# Side-chain swaps in a minibinder against the ribonuclease P protein component

The target is the ribonuclease P protein component from Pseudomonadota.

Target sequence: MHALRFTKQAKLIKTDEFSSVFNFRKRIFAQFLAVHYQPNALARPRLGLVVGKKTAKSAVHRNYMRRVLREFFRLHQQSINPLDLVVRVQKKFNKKDFLAVVQEFDSLLKKVNQRTSLNSQQNNTNASPLKGNQPL

Starting binder sequence: SLGELERLRREIRRRFEETKRRMLRLMKAQPLVDERVAMRWISFKVRVRRTGSLEVLEEFERFADEYERRVRQ

Here is the predicted structure of the unmutated complex.
Amino acid sequence: MHALRFTKQAKLIKTDEFSSVFNFRKRIFAQFLAVHYQPNALARPRLGLVVGKKTAKSAVHRNYMRRVLREFFRLHQQSINPLDLVVRVQKKFNKKDFLAVVQEFDSLLKKVNQRTSLNSQQNNTNASPLKGNQPL
Amino acid sequence: SLGELERLRREIRRRFEETKRRMLRLMKAQPLVDERVAMRWISFKVRVRRTGSLEVLEEFERFADEYERRVRQ
Repeated sequence: MHALRFTKQAKLIKTDEFSSVFNFRKRIFAQFLAVHYQPNALARPRLGLVVGKKTAKSAVHRNYMRRVLREFFRLHQQSINPLDLVVRVQKKFNKKDFLAVVQEFDSLLKKVNQRTSLNSQQNNTNASPLKGNQPL
Repeated sequence: SLGELERLRREIRRRFEETKRRMLRLMKAQPLVDERVAMRWISFKVRVRRTGSLEVLEEFERFADEYERRVRQ
């Protein structure tokens, strides 16, 4: 029950932390979510969320969306490279969209991991990243 | 031997892909997706990808069987 935690140290809080990630200009857009990312010098990923009133007027609805994204991050943080991630909800989602959103977030994180891992490998081999990076 | 390990890895991957698709189909067939089920499905996907473990795969397959029985009622 106490397997994974979303600690204070895993959160982006300060405005300059968000600005740093945005100014790094690495991002991927999808249907519901946009992910901005920047490698960090920590041994862990960190998450910042942007859920604006223009996306959803109801505070209850915005809190639902934040909870979904935080829970997803909490459960998967061991599998994410040490990056500062800013996830922005660009289209509101509700319970009927849940499966699509979590699949989208999973896909986005896989792409972010691939992009941040390939820079260390691509100059030295012609081998597939899957062959070199896949656990048994 | 390396050949035996390669065959085991291929079998784990095949069963993993099959179970992933099965769960997705079952969840999509429901009027609303149970959020706890969907989160566990993704957690199993991550665990199998990370470990390549037959034991984790078998746990995932049992989870899929249990979910299928529940939704057939």

All structures and outcomes described here are model predictions, and none comes from an experiment.

1. The first variant swaps binder Lys20 to Thr, at a helix 1 position with no lasting target contact. The swap is computed to be favorable and enters the parent sequence, the best design so far. Thr20 also stays clear of the target, although binder Lys28 now meets target Leu99. The contacts offer no direct explanation.

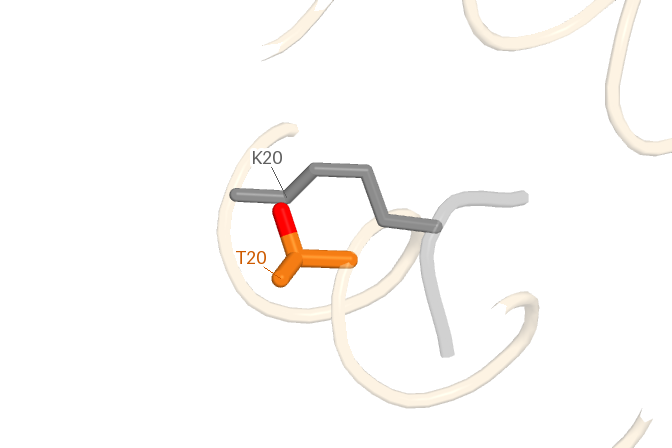
Lys20 to Thr, with no target residue near enough to draw; close-ups show old side chains in gray, new ones in orange and target residues in blue. In every panel, a dashed line is a polar contact in that particular model; the text follows the consensus of the predictions, so the two can differ.

2. Ile42 to Leu alters a helix 2 residue resting against target Phe72, His76 and Val102. The predicted effect is negative. Leucine keeps Phe72 and Val102 but loses His76, suggesting that isoleucine's branching fits this hydrophobic site better.

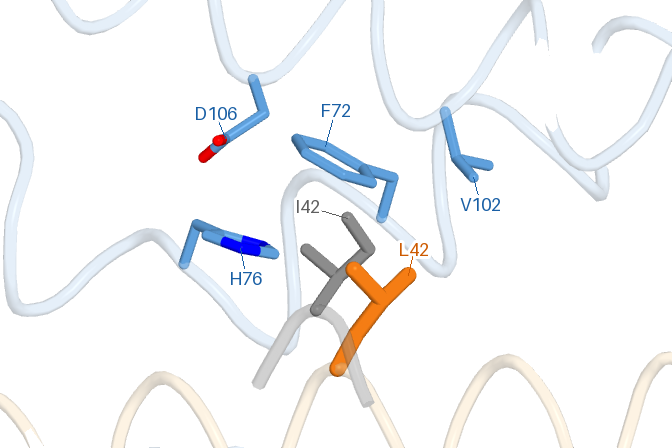
Ile42 to Leu, with target Phe72, His76, Val102 and Asp106.

3. Arg49 to Phe replaces a helix 2 residue that forms a salt bridge with target Asp106, lies against the like-charged Lys110 and shares a backbone hydrogen bond with Leu136. This is expected to reduce affinity. Phenylalanine keeps the backbone bond and leans on Leu136, which apparently cannot compensate for the lost salt bridge.

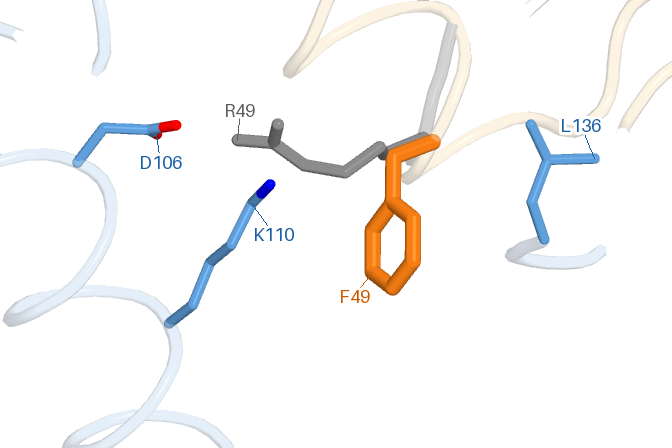
Arg49 to Phe, with target Asp106, Lys110 and Leu136.

4. Leu5 to Tyr and Phe16 to Leu are made together in helix 1, where Leu5 has no regular partner and Phe16 contacts target Leu136. The pair is computed to be favorable and joins the parent sequence. Tyr5 reaches target Pro129, while Leu16 only grazes Leu136. Binder Arg9 now contacts Leu136 and hydrogen-bonds to the backbone of target Gln134 and Pro135. Holding this C-terminal tail may outweigh contacts lost at target Lys95 and Leu99, though neither swap can be credited alone.

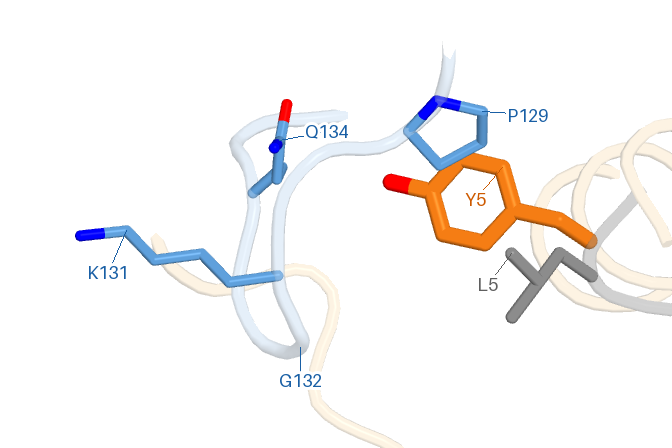
Leu5 to Tyr, with target Pro129, Lys131, Gly132 and Gln134.

5. Leu16 to Gln and Leu24 to Ala change helix 1 residues that lightly brush the target, the first at Leu136 and the second at Leu99 and Gln103. The predicted effect is strongly negative. Neither replacement engages the target, and binder Arg9 and Ile12 lose tail contacts. The damage may therefore be indirect, through loosened support for helix 1.

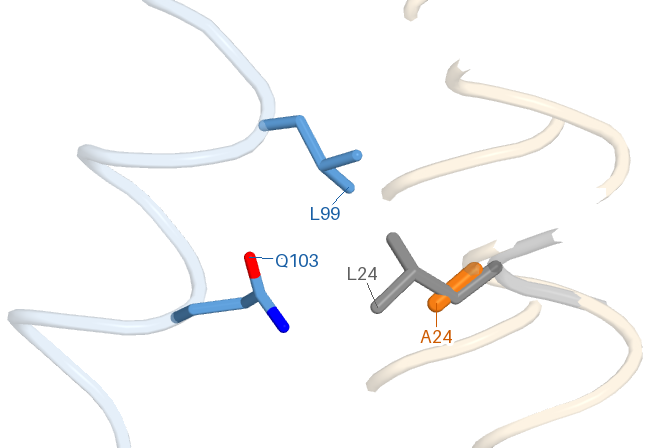
Leu24 to Ala, with target Leu99 and Gln103.

6. Val33 to Ile enlarges a binder loop residue touching target Leu99. Predicted affinity is essentially unchanged, and the parent sequence keeps valine. Isoleucine adds a contact with target Phe98, evidently of little value.

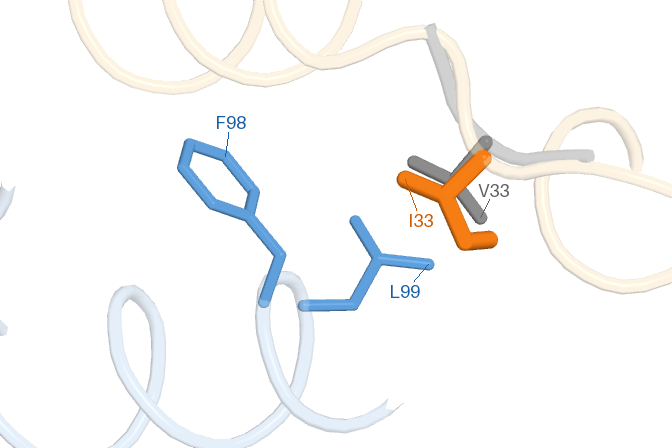
Val33 to Ile, with target Phe98 and Leu99.

7. Val46 to Ile extends a helix 2 side chain lying against target His76. The swap is expected to enhance affinity and is carried forward. Ile46 spans target His76 and Asp106, and binder Ser43 gains a hydrogen bond to His76, although Met39 leaves target Glu71. The added carbon probably fills the space between the target helices more completely.

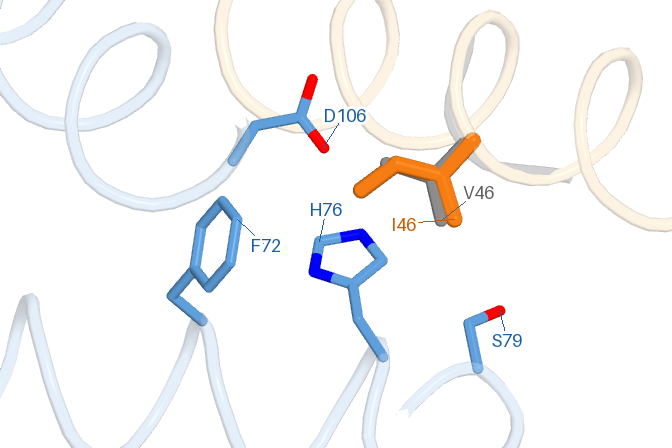
Val46 to Ile, with target Phe72, His76, Ser79 and Asp106.

8. This variant combines Tyr5 to Glu, Trp41 to Phe and Ile46 to Asp. On the target, Tyr5 touches Pro129 and Leu130, Trp41 covers Leu99 and Gln103, and Ile46 meets His76 and Asp106. The combination is computed to be highly unfavorable. Glu5 disengages, Phe41 keeps only Leu99, and binder Ser43 leaves His76. Asp46 gains a hydrogen bond to target Ser79 and a salt bridge with Lys110, but these seem a poor trade for the lost packing.

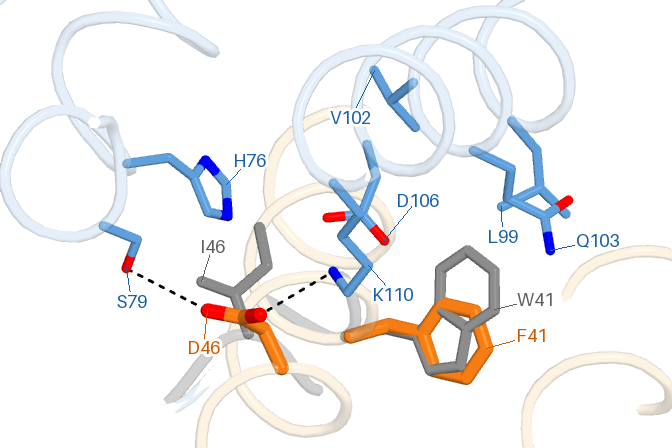
Ile46 to Asp and Trp41 to Phe, with target residues including His76, Ser79, Leu99 and Lys110.

9. Met39 to Leu, Arg49 to Lys and Gly52 to Leu are introduced together. Met39, in helix 2, contacts target Phe72 and Leu75, Arg49 pairs with Asp106, and the loop residue Gly52 shares a backbone hydrogen bond with target Gln134. Affinity is expected to fall sharply. The binder shifts, and Leu39 exchanges target Phe72 for Glu71 and Phe98. Lys49 loses the salt bridge but stays near target Lys110, and positions 9 and 52 release the tail. Any of the swaps could be responsible.

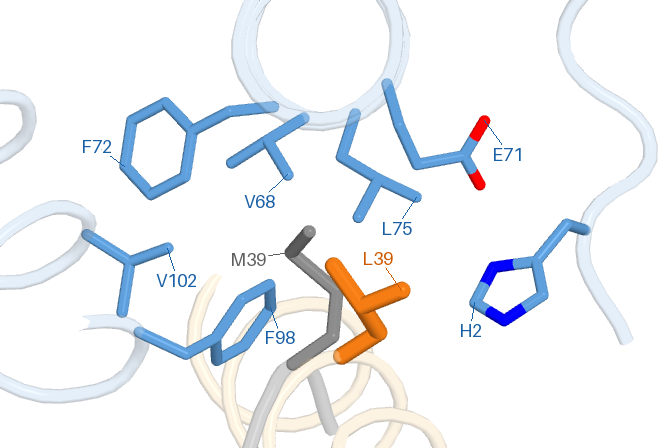
Met39 to Leu, with target residues including Glu71, Phe72, Leu75 and Phe98.

10. Leu2 to Glu, at a helix 1 contact with target Pro129, accompanies Ile42 to Leu, at a contact with Phe72 and Asp106. The result is computed to be unfavorable. Glu2 disengages, Leu42 trades Asp106 for Val102, and binder Ser43 loses target His76. Given variant 2, Leu42 plausibly contributes.

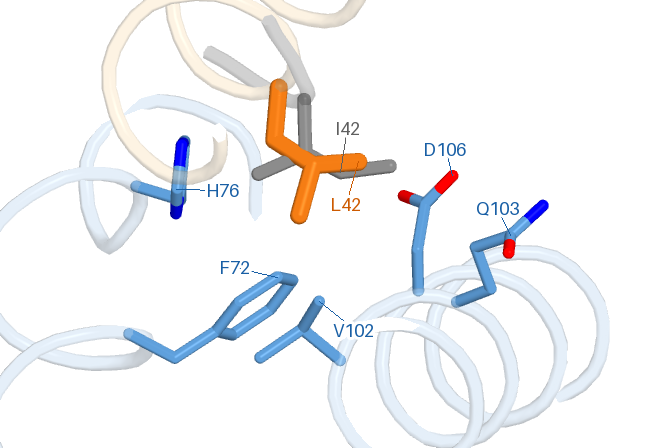
Ile42 to Leu, with target Phe72, His76, Val102, Gln103 and Asp106.

11. Leu24 to Pro, Leu32 to Glu and Ala38 to Ile come next. Leu24 touches target Gln103, Leu32 in the loop has no stable partner, and Ala38 in helix 2 faces target Phe98. The predicted effect is positive, and all three enter the parent sequence. Ile38 covers Phe98 and Leu99, Pro24 skims Leu99, and Glu32 remains free. Binder Lys28 replaces Met27 and Val33 at Leu99, while Val33 and Glu35 reach target Lys95. Fuller hydrophobic packing at position 38 is a likely contributor, though not tested alone.

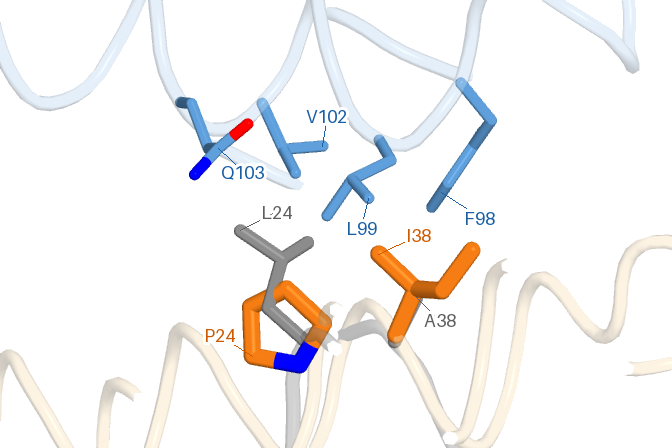
Ala38 to Ile and Leu24 to Pro, with target Phe98, Leu99, Val102 and Gln103.

12. Arg49 to Lys, at the salt bridge with target Asp106, is paired with Leu54 to Ile, a helix 3 position out of contact with the target. A large reduction in affinity is expected. Ile54 stays unengaged, and Lys49 retains only the backbone bond to target Leu136. Binder Ile42 and Ser43 also lose contacts. As in variant 9, lysine misses Asp106, suggesting that arginine's reach and geometry matter beyond its charge.

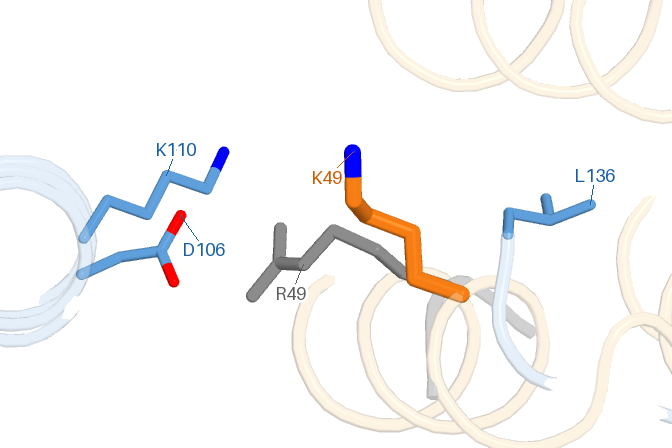
Arg49 to Lys, with target Asp106, Lys110 and Leu136.

13. Leu2 to Pro and Tyr5 to Glu replace the binder residues flanking target Pro129. The predicted effect is about neutral, so the parent sequence stands. Neither new residue holds the target, implying that the Pro129 contact is dispensable and that Glu5 was probably not the main problem in variant 8.

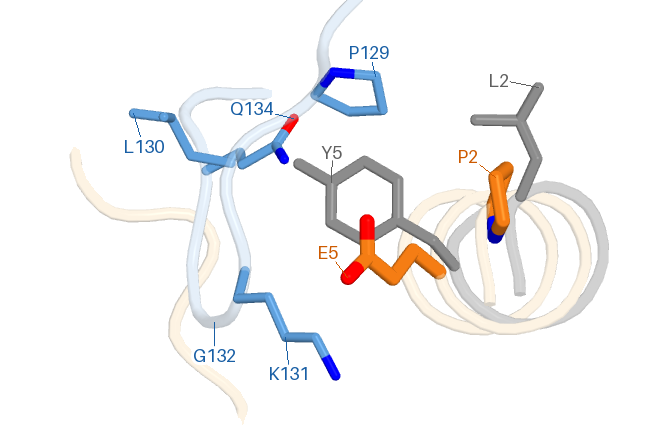
Tyr5 to Glu and Leu2 to Pro, with the target stretch Pro129 to Gly132 and Gln134.

14. Ile42 to Lys changes the residue seated among target Phe72, Val102 and Asp106. The swap is computed to be severely unfavorable. No reliable binding arrangement emerges, probably because burying a charge in this largely nonpolar site is costly.

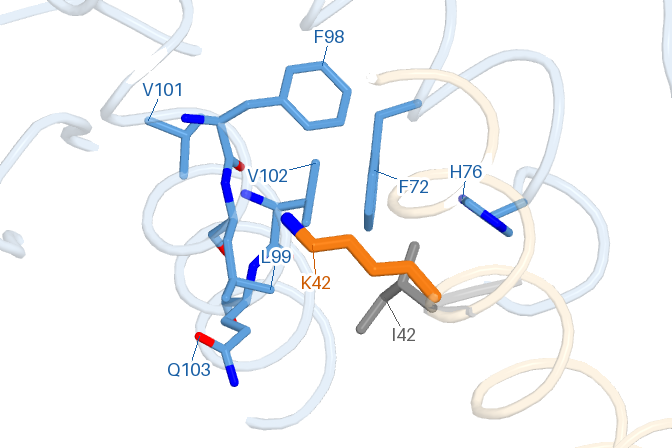
Ile42 to Lys, overlaid on the parent sequence's pose, with target residues including Phe72, His76 and Val102.

15. Arg50 to Gly removes a helix 2 side chain that lies along target Gln78 and Ser79 and hydrogen-bonds to both. This is expected to reduce affinity. Gly50 only brushes target Gln134 and Pro135, and binder Ser43 loses its bond to His76. The missing polar contacts and glycine's weak helix preference may both contribute.

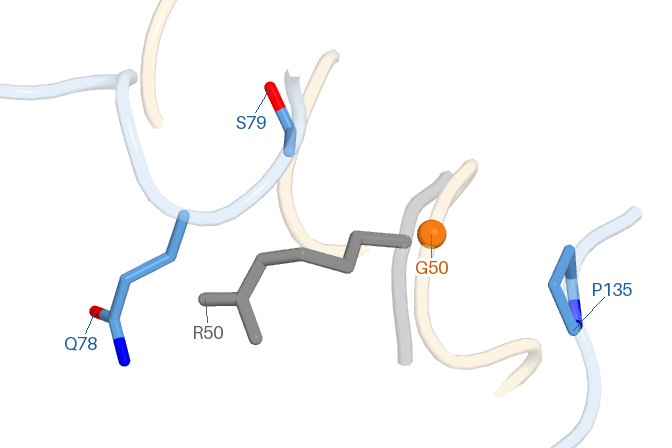
Arg50 to Gly, with target Gln78, Ser79 and Pro135.

16. Arg9 to Tyr and Glu35 to Val are combined. Arg9 holds the target tail, while Glu35, in helix 2, hydrogen-bonds to target Tyr64 and touches Lys95 and Phe98. The predicted effect is strongly negative. The binder can no longer be placed with confidence, perhaps because separate polar anchors are removed at once.

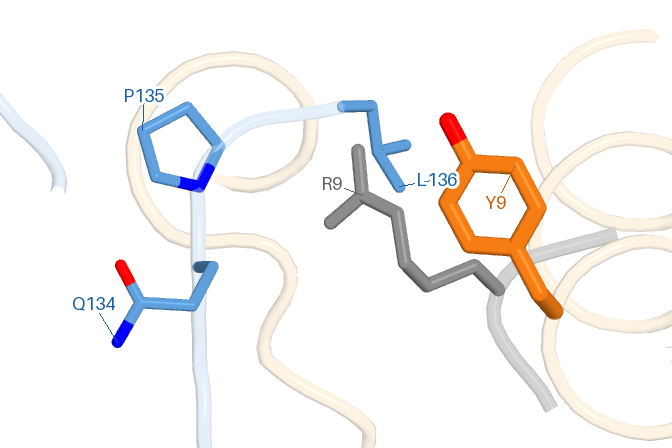
Arg9 to Tyr, overlaid on the parent sequence's pose, with target Gln134, Pro135 and Leu136.

17. Ser43 to Glu replaces the helix 2 residue hydrogen-bonded to target His76. It is computed to be very unfavorable. Glu43 lies against target Leu75 instead, and binder Ile46 moves from Phe72 and Asp106 toward Leu75. Binder Ile42 also loses Asp106. The longer, charged side chain appears to unseat its neighbors.

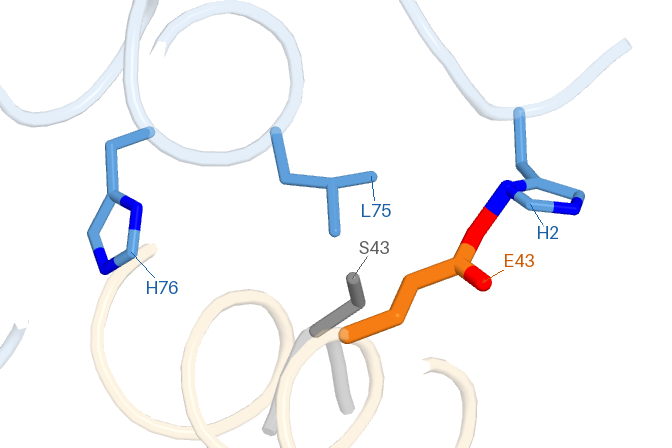
Ser43 to Glu, with target His2, Leu75 and His76.

18. Glu35 to Asp shortens the residue that contacts target Tyr64, Lys95 and Phe98. Predicted affinity drops steeply. Asp35 forms a salt bridge with Lys95 but loses Tyr64, and binder Lys28 and Val33 leave the target. Glutamate's length seems necessary to reach the tyrosine hydroxyl.

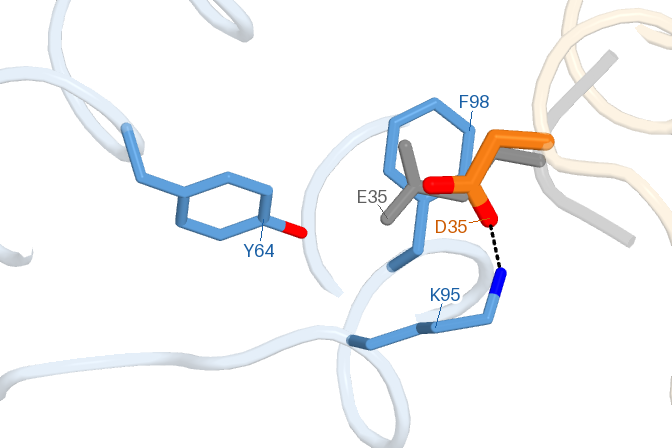
Glu35 to Asp, with target Tyr64, Lys95 and Phe98.

19. Pro24 to Leu, Trp41 to Tyr and Ile46 to Val are made together. On the target, Pro24 grazes Leu99, Trp41 covers Leu99 and Gln103, and Ile46 contacts Phe72, His76 and Asp106. The set is expected to reduce affinity greatly. Leu24 and Tyr41 touch Leu99, and Tyr41 hydrogen-bonds to Gln103. Val46, however, keeps only His76, and binder Ser43 loses its hydrogen bond. Reversing variant 7 probably accounts for part of the loss.

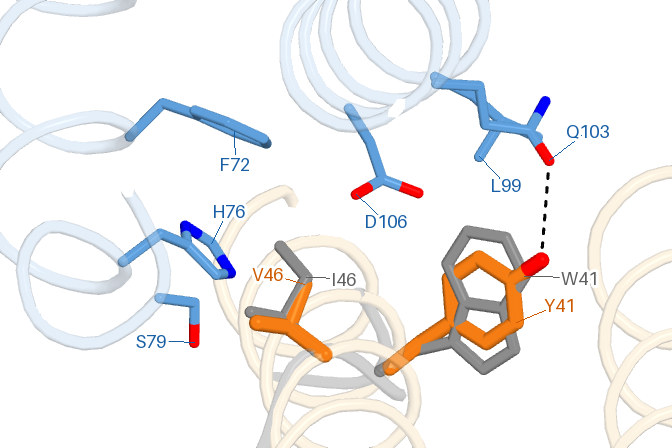
Ile46 to Val and Trp41 to Tyr, with target residues including Phe72, His76, Gln103 and Asp106.

The best design is variant 11, which carries Leu5 to Tyr, Phe16 to Leu, Lys20 to Thr, Leu24 to Pro, Leu32 to Glu, Ala38 to Ile and Val46 to Ile. It is computed to be far more favorable than the starting binder, with a confidently predicted interface.

Final binder sequence: SLGEYERLRREIRRRLEETTRRMPRLMKAQPEVDERVIMRWISFKIRVRRTGSLEVLEEFERFADEYERRVRQ

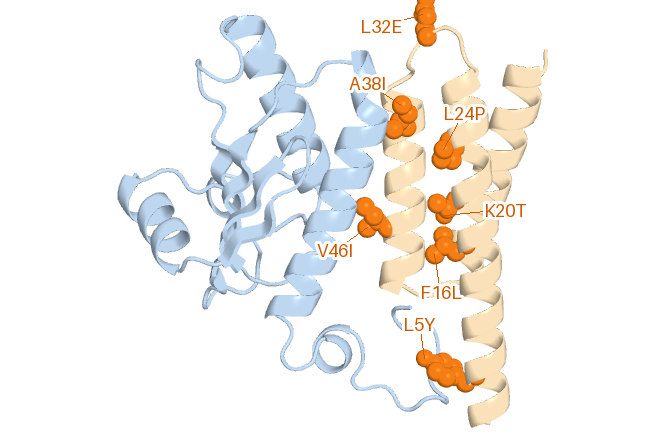
The final complex, with the target in pale blue, the binder in pale orange and side chains that differ from the start as orange spheres.

Against this target, the predictions favor a helix 2 with a closely fitted hydrophobic face. Binder Ile42 and Ile46 sit beside target Phe72, with Ser43 small enough to hydrogen-bond to His76. Binder Ile38, Met39 and Trp41, changed only alongside other swaps, cover target Leu75, Phe98, Leu99 and Gln103.

Around this core, the predictions favor long polar side chains: binder Glu35 for target Tyr64, Arg49 (joined by Lys45) for Asp106, and Arg50 for Gln78 and Ser79. Binder Arg9 and the backbone near Gly52 hold the target tail, whereas contact with Pro129 appears optional. The predictions argue against charges at binder positions 42, 43 and 46, and against seemingly conservative swaps that change reach or shape, such as Glu35 to Asp, Ile42 to Leu and probably Arg49 to Lys.